Interviewer: The target is a DUF35 domain-containing protein from Actinomycetes: MDARDLDRWQEHGREHGYIRARLRLLTTEQGGRQGAIHSGYRSCWGFPLALHADMHDGPLLIERREILDPGEVAIVCLHPLFPEFWPEVSEGLPLVMFEGSRKVGEAVVIEVVPPVR

The starting nanobody, numbered sequentially along its chain, is: EVQLVESGGGVVQPGGSLRLSCAASGFTISDYSMYWYRQAAGIERELIASIYPSGGTNYVKSVKGRFTISRDNSENTMYLQMNSLRAEDTGLYYCAKYKPGSVFKPGGVDEDADYWGQGTLVTVSS

This is the structural model for those sequences.
Amino acid sequence: MDARDLDRWQEHGREHGYIRARLRLLTTEQGGRQGAIHSGYRSCWGFPLALHADMHDGPLLIERREILDPGEVAIVCLHPLFPEFWPEVSEGLPLVMFEGSRKVGEAVVIEVVPPVR
Amino acid sequence: EVQLVESGGGVVQPGGSLRLSCAASGFTISDYSMYWYRQAAGIERELIASIYPSGGTNYVKSVKGRFTISRDNSENTMYLQMNSLRAEDTGLYYCAKYKPGSVFKPGGVDEDADYWGQGTLVTVSS
């Protein structure tokens, strides 16, 4: 990720807030991805405790690492593309990561960071 | 080649209904997140409804309960049923497609992140 991309992500996070979560990618054998993800990866997120099958777009940044391989765990910063659509999110909330219709990961919210503006 | 063609727009009175269509070619609509956006004059294009490969849907508050997004996989077509139309619903309506697993860059354009149709005009006036 070059410096201009990092600046854009920082500005985006200040303007809209973001959600920190502990993400575990499914292994390939569990039906997950064949390869790693990188920061900026655009995924949809499901809310398994919700009453209906709502999903929400939330690209992620991986903290302190460049990539995350299938089966690994990392802290990620979720950046809702359309924050007004996201349901209320709080610490401890489980999330499911999707790529299309494929479940590729599981996460638990650890912190909700509000917009600075 | 991915193509999206919107149709079904027109002039209606407040309280009326319209059904918009988005005919897709070059891909299977049920494999991708699909979106309806609208743009009023002088305003940024806004997302109003989404449908995901799982069949899950989402709506902005201003249209929830009045608009229904759906798709017909045999026709490779997405729909927006708009009921109880109001003057503020006037605008150009676009359908859009996202590629799963694409990379988002704030302030930038990702060629595979969004594909757009040409739009269909909805005018709500008495």

Designer: Every structure and binding effect discussed here is computed rather than measured.

Interviewer: I only have budget for variants that improve binding. Does Val103 to Thr qualify? This valine, in the binder's CDR3 loop, rests on target Gly40.

Designer: It doesn't; predicted binding is flat, so the baseline stays. Threonine is close to valine in shape and keeps that contact.

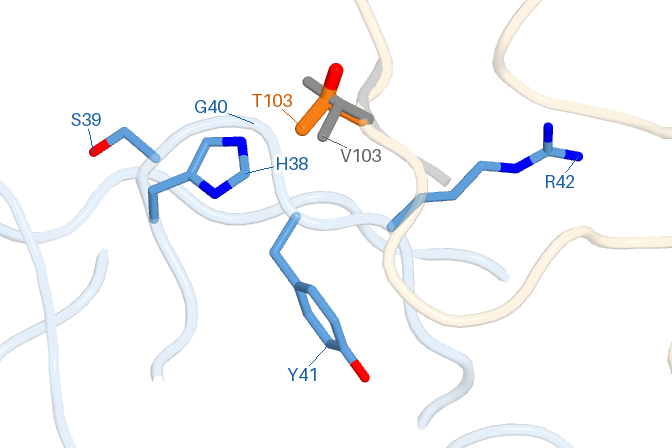
Val103 to Thr, with the old side chain gray, the new one orange, and target residues His38 through Arg42 blue. Here and below, any dashes link polar atoms that lie close in one sampled model; the description keeps to bonds found in a majority of the models.

Interviewer: In CDR3, Tyr98 lies against target Arg42, Phe104 against target Trp9, Pro59 and Leu81, and Pro106 against target Arg8, Trp9 and His12. Say what Tyr98 to Arg, Phe104 to Tyr and Pro106 to Leu do together.

Designer: They loosen the predicted interaction. No reliable bound arrangement emerges on this baseline, and the variant cannot separate the three mutations.

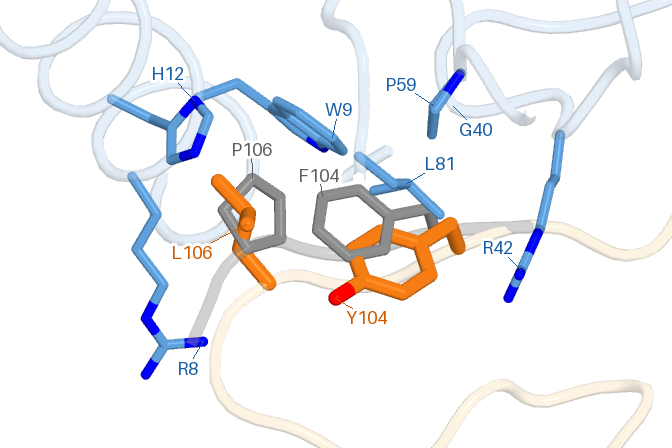
Phe104 to Tyr and Pro106 to Leu, near target Arg8, Trp9, His12 and Leu81.

Interviewer: Between the binder's Phe104 and Pro106, which both touch target Trp9, Lys105 forms a salt bridge with target Asp5. After Phe104 to Leu, Lys105 to Ser and Pro106 to Trp, does the binder attach better?

Designer: No, it is predicted to attach less well, and its placement is uncertain. Losing the charge pair or reshaping the packing could each contribute.

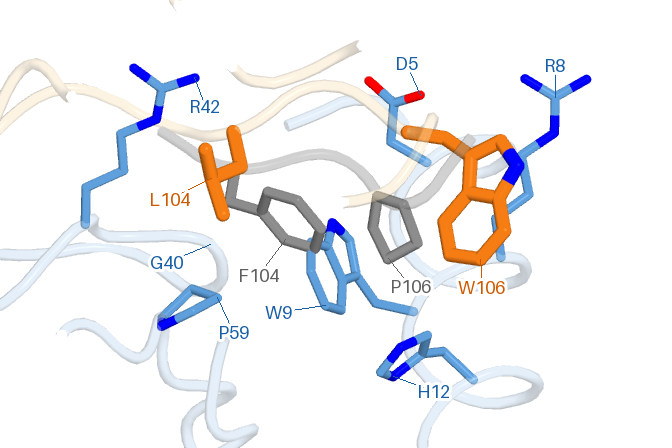
Phe104 to Leu and Pro106 to Trp, near target Asp5, Arg8, Trp9 and His12.

Interviewer: Were the binder to carry only Tyr98 to Arg, replacing the ring against target Arg42, how would it fare?

Designer: Likely worse than the baseline, by the prediction. Bringing two positive charges together may be costly in this setting, though there is no dependable structure to confirm that.

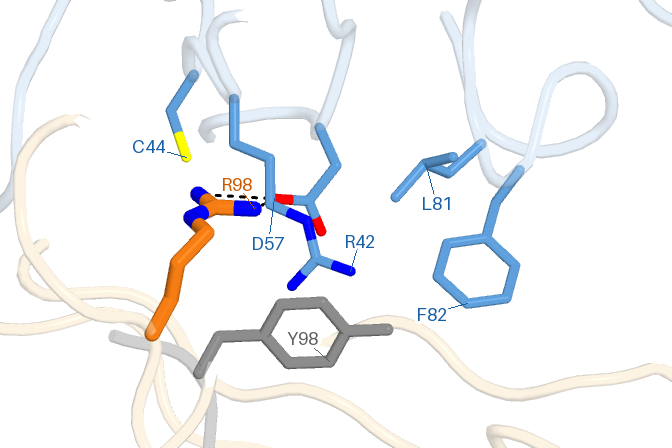
Tyr98 to Arg, with target Arg42, Cys44 and Asp57.

Interviewer: Binder Gly101 only grazes target Tyr41, Arg42 and Glu99. Does Gly101 to Tyr earn a place in my budget?

Designer: It doesn't; computed binding goes down, with no clear docking position. The loop may lack room for a ring, or need a backbone shape that glycine adopts easily.

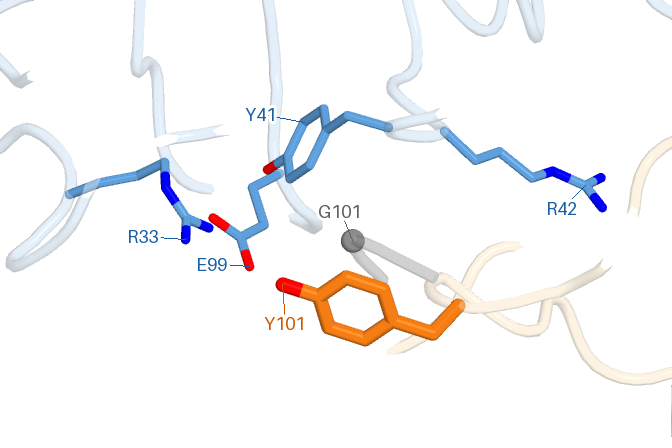
Gly101 to Tyr, laid onto the baseline pose beside target Arg33, Tyr41, Arg42 and Glu99.

Interviewer: Say what Val103 to Asn, at the contact with target Gly40, does to the interaction.

Designer: Nothing notable; the modelled interaction holds. Asparagine touches the same glycine, and its amide apparently adds nothing useful. Valine stays.

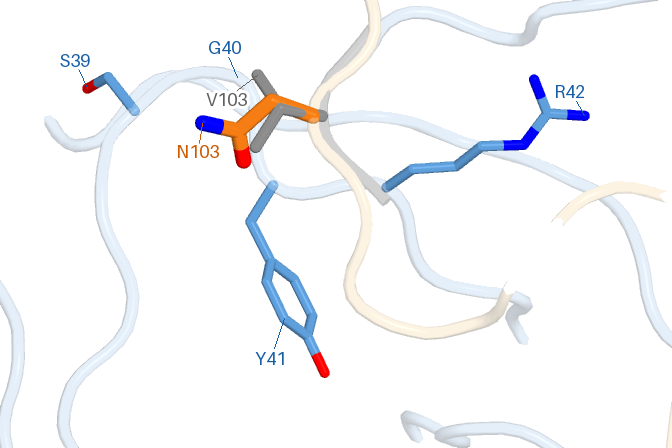
Val103 to Asn, alongside target Ser39, Gly40, Tyr41 and Arg42.

Interviewer: Take Tyr98 to Asn, Gly101 to Leu and Phe104 to Tyr. The first two sites sit by target Arg42, and the third makes a backbone hydrogen bond with target Gly40. Does the binder attach better?

Designer: No, it is expected to attach far less well. Its contacts cannot be trusted, so I can only suggest that removing one ring while enlarging the glycine unsettles CDR3.

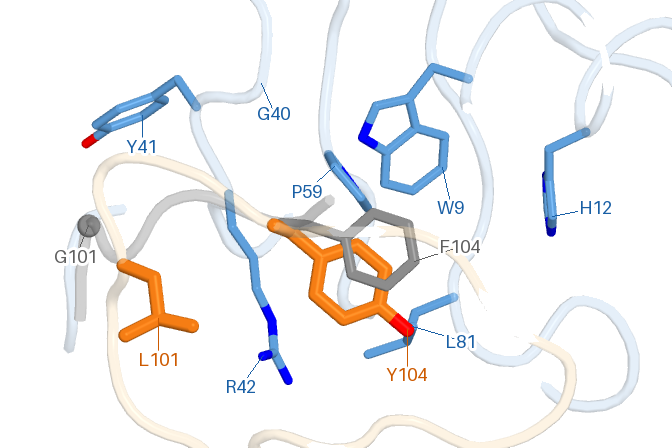
Phe104 to Tyr and Gly101 to Leu, near target Trp9, Gly40, Tyr41 and Arg42.

Interviewer: In CDR2, Tyr52 touches target Cys44 and Met55, hydrogen bonding to the latter's backbone, while Pro53 rests on target Gly100 and Ser101. How would Tyr52 to His and Pro53 to Tyr fare, together with Tyr98 to His beside target Arg42?

Designer: The prediction puts them below the baseline, without a settled binding mode. The shorter histidines may miss contacts the tyrosines reach, but no single mutation can be blamed.

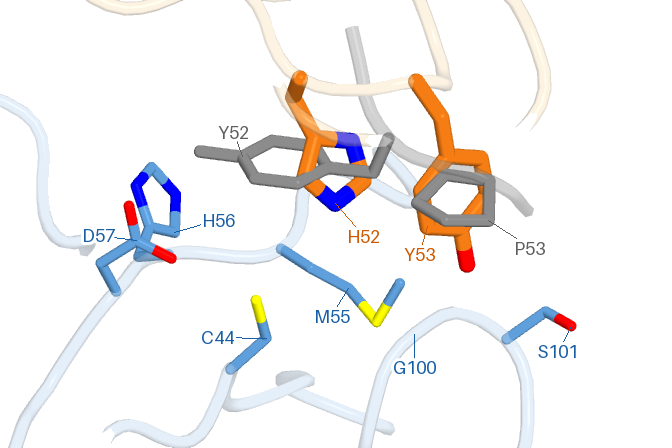
Tyr52 to His and Pro53 to Tyr, with target Cys44, Met55, Gly100 and Ser101.

Interviewer: Tyr98 to Trp enlarges the ring lying on target Arg42. Does that qualify as an improvement?

Designer: It doesn't; predicted binding is about level, so tyrosine stays. Tryptophan still lies on target Arg42, hydrogen bonds to its backbone and reaches target Glu99 and Gly100. Binder Asp31 gains a backbone bond with target Ser101, but binder Asn58 loses its bond to target His56. The gains and loss may cancel.

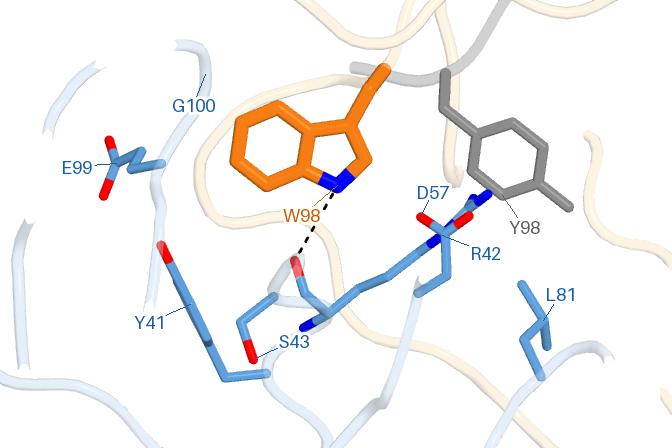
Tyr98 to Trp, among target Arg42, Asp57, Glu99 and Gly100.

Interviewer: Binder Tyr35, in CDR1, hydrogen bonds to target Asp57. Binder Asn58 bonds to target His56 and touches target Phe85, which binder Tyr59 just brushes. What do Tyr35 to Asn, Asn58 to Tyr and Tyr59 to Lys do?

Designer: They greatly loosen the predicted interaction and leave the geometry unresolved. Disrupting those hydrogen bonds together is a plausible cause.

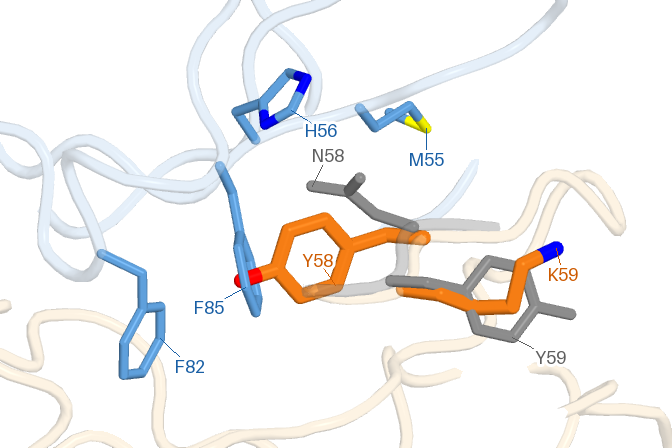
Asn58 to Tyr and Tyr59 to Lys, laid onto the baseline pose near target His56, Phe82 and Phe85.

Interviewer: After Asn58 to Asp alone, at that contact with target His56 and Phe85, does the binder attach better than before?

Designer: Yes, it is predicted to attach far better, and this becomes the baseline. Aspartate keeps both contacts and adds target Phe82. Binder Ser50 also meets that ring, binder Tyr52 reaches target His56, and binder Asp31 pairs backbones with target Ser101. A negative charge with almost no change in size probably makes a stronger partner for the histidine, helping the neighbors settle.

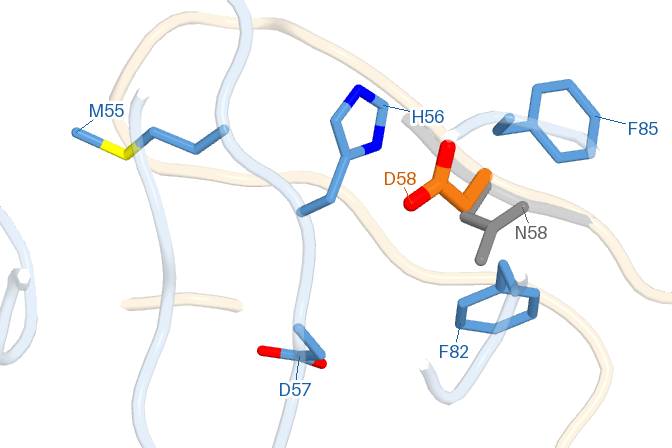
Asn58 to Asp, with the old binder laid onto the new pose beside target His56, Phe82 and Phe85.

Interviewer: Were this new baseline to carry Val103 to Thr, where valine meets target Gly40, how would it fare?

Designer: Far worse, according to the prediction. Threonine keeps the glycine contact, yet binder Ser50 loses target Phe82 and binder Lys61 loses target Glu84. The local contacts don't explain this, but a mutation that is neutral on one baseline need not be on another.

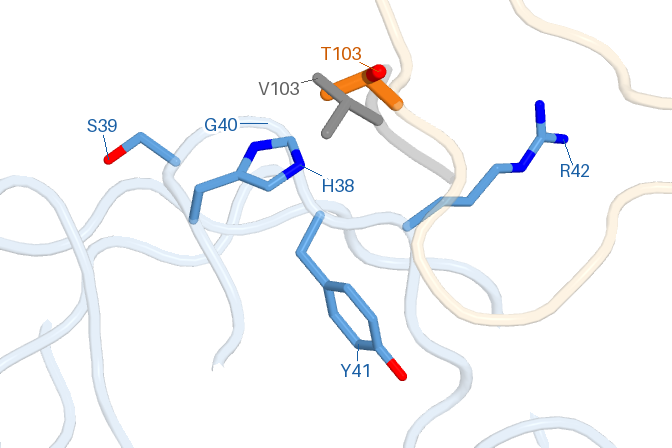
Val103 to Thr, beside target His38 through Arg42.

Interviewer: Binder Tyr35 bonds to target Asp57, binder Pro53 touches target Met55, Gly100 and Ser101, and binder Asp58 bonds to target His56. Are Tyr35 to Phe, Pro53 to Ala and Asp58 to Phe together worth my budget?

Designer: They aren't; computed binding drops sharply, and no convincing complex forms. Phenylalanine's side chain can make neither hydrogen bond, which may matter, although losing the proline could too.

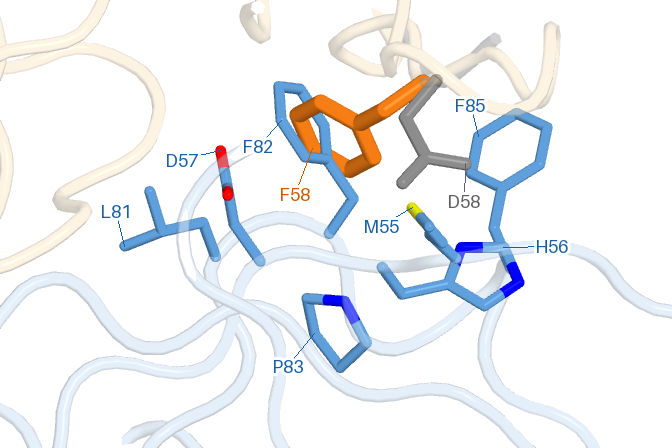
Asp58 to Phe, laid onto the baseline pose near target His56, Asp57, Phe82 and Phe85.

Interviewer: Binder Phe104 nestles among target Trp9, Arg42, Pro59 and Leu81. Say what Phe104 to Met does.

Designer: Nothing notable; the predicted interaction holds, and the baseline is unchanged. Methionine keeps those contacts and the backbone bond to target Gly40, suggesting that a flexible hydrophobic chain can fill this space. Binder Pro106 trades target His12 for Asp5, while binder Ser50 and Lys61 lose target Phe82 and Glu84.

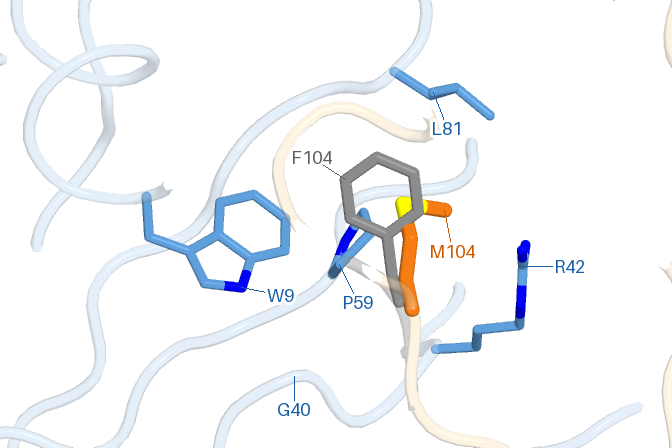
Phe104 to Met, among target Trp9, Gly40, Arg42, Pro59 and Leu81.

Interviewer: Does the binder attach better after Pro53 to Arg, replacing the ring against target Met55, Gly100 and Ser101?

Designer: No, it is expected to attach far less well, and its position is unclear. Compact, rigid proline probably suits this close approach better than a long, charged chain.

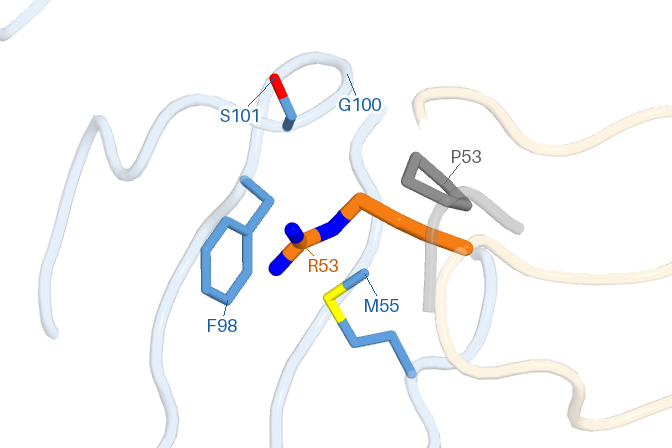
Pro53 to Arg, near target Met55, Phe98, Gly100 and Ser101.

Interviewer: How would Tyr98 to Arg, Phe104 to Tyr and Pro106 to Leu fare with the binder's Asp58 in place? Here the tyrosine touches and hydrogen bonds to target Arg42, while the other two sites meet target Trp9 and its surroundings.

Designer: Better than the baseline, by the prediction, so all three carry forward. Binder Arg98 forms a salt bridge with target Asp57, which may offset its closeness to the positive target Arg42. Binder Tyr104 and Leu106 keep their predecessors' contacts. Binder Ser102 and the backbone of binder Ala113 gain hydrogen bonds to target Arg42, while binder Pro100 loses target Glu99.

The same trio lowers predicted binding in the starting design, so perhaps the aspartate anchors the binder enough for CDR3 to adjust. The credit belongs to the three as a set.

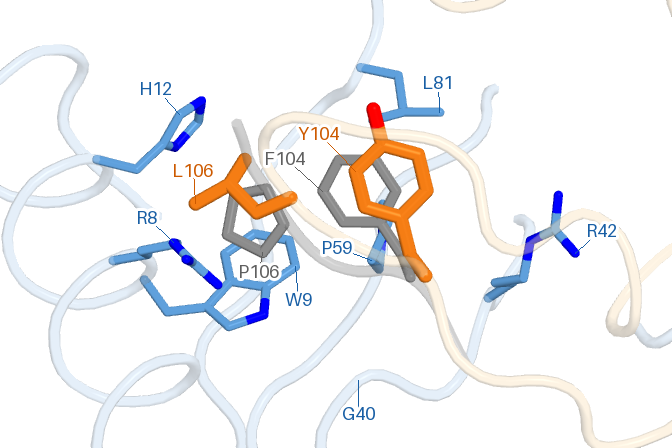
Phe104 to Tyr and Pro106 to Leu, with target Arg8, Trp9, His12, Arg42 and Leu81.

Interviewer: Binder Ala113 bonds to target Arg42 through its backbone. Does Ala113 to Tyr qualify for the budget?

Designer: It doesn't; modelled binding falls steeply. The tyrosine finds no lasting target contact. Binder Arg98 loses its salt bridge and binder Ser102 loses a bond to target Arg42, although binder Tyr35 now touches that arginine. The extra bulk seems to displace the polar network.

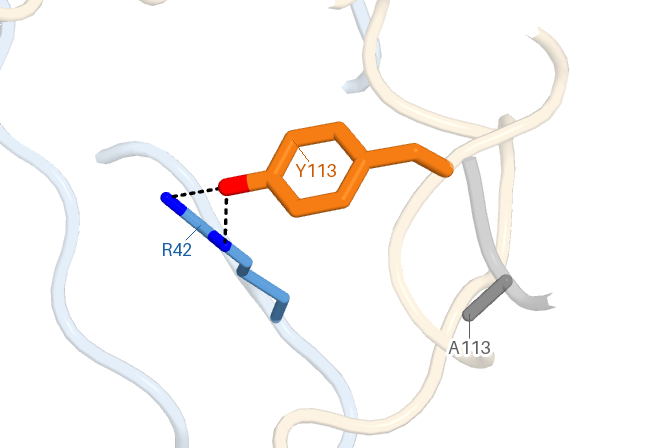
Ala113 to Tyr, with the old binder laid onto the new pose beside target Arg42.

Interviewer: Binder Tyr52 now lies across target Cys44, Met55, His56 and Asp57, hydrogen bonding to that aspartate's backbone. Say what Tyr52 to Arg does.

Designer: It loosens the predicted interaction greatly, leaving no trustworthy pose. Despite the nearby negative charge, arginine probably cannot replace the ring's broad packing and well-placed hydroxyl.

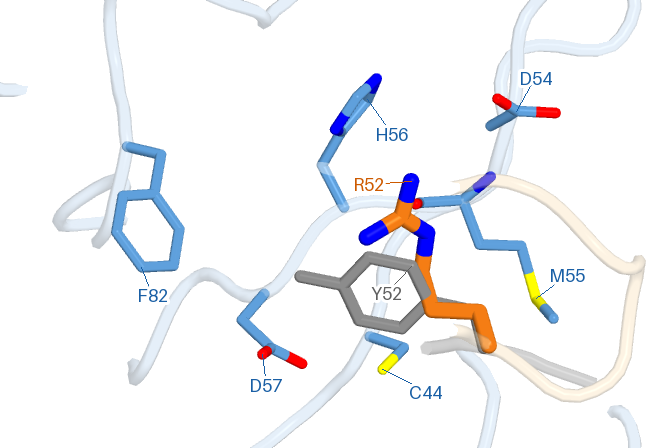
Tyr52 to Arg, near target Cys44, Met55, His56 and Asp57.

Interviewer: Which design comes out best overall?

Designer: The one with Asn58 to Asp, Tyr98 to Arg, Phe104 to Tyr and Pro106 to Leu. Its interface is confidently modelled, and it is predicted to bind far better than the start.

Its sequence is: EVQLVESGGGVVQPGGSLRLSCAASGFTISDYSMYWYRQAAGIERELIASIYPSGGTDYVKSVKGRFTISRDNSENTMYLQMNSLRAEDTGLYYCAKRKPGSVYKLGGVDEDADYWGQGTLVTVSS

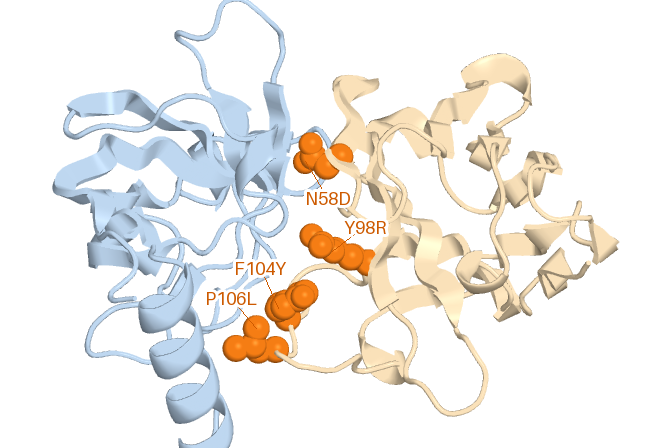
The whole final complex, with the target pale blue, the binder pale orange and the side chains that differ from the start as orange spheres.

Interviewer: What does this target want from a binder?

Designer: Around target Met55, His56, Asp57, Phe82 and Phe85, the predictions favor close packing with precise hydrogen bonds. Aspartate at binder position 58 is the clearest gain, alongside an aromatic Tyr52 and a compact Pro53. Binder Tyr35 supplies a hydrogen bond, though no variant tests it alone.

In CDR3, they favor backbone pairing with target Gly40 and Arg42, a sizable, largely hydrophobic side chain at binder position 104, and a nonpolar one at 106 against the target helix bearing Trp9. Binder Arg98 can pair with target Asp57, but is favored only together with the binder's Asp58, Tyr104 and Leu106.

The predictions argue for keeping binder Val103, and against bulk at binder positions 101 and 113, arginine at 52 or 53, and combinations that put an aromatic ring at 58 while removing the hydroxyl at 35.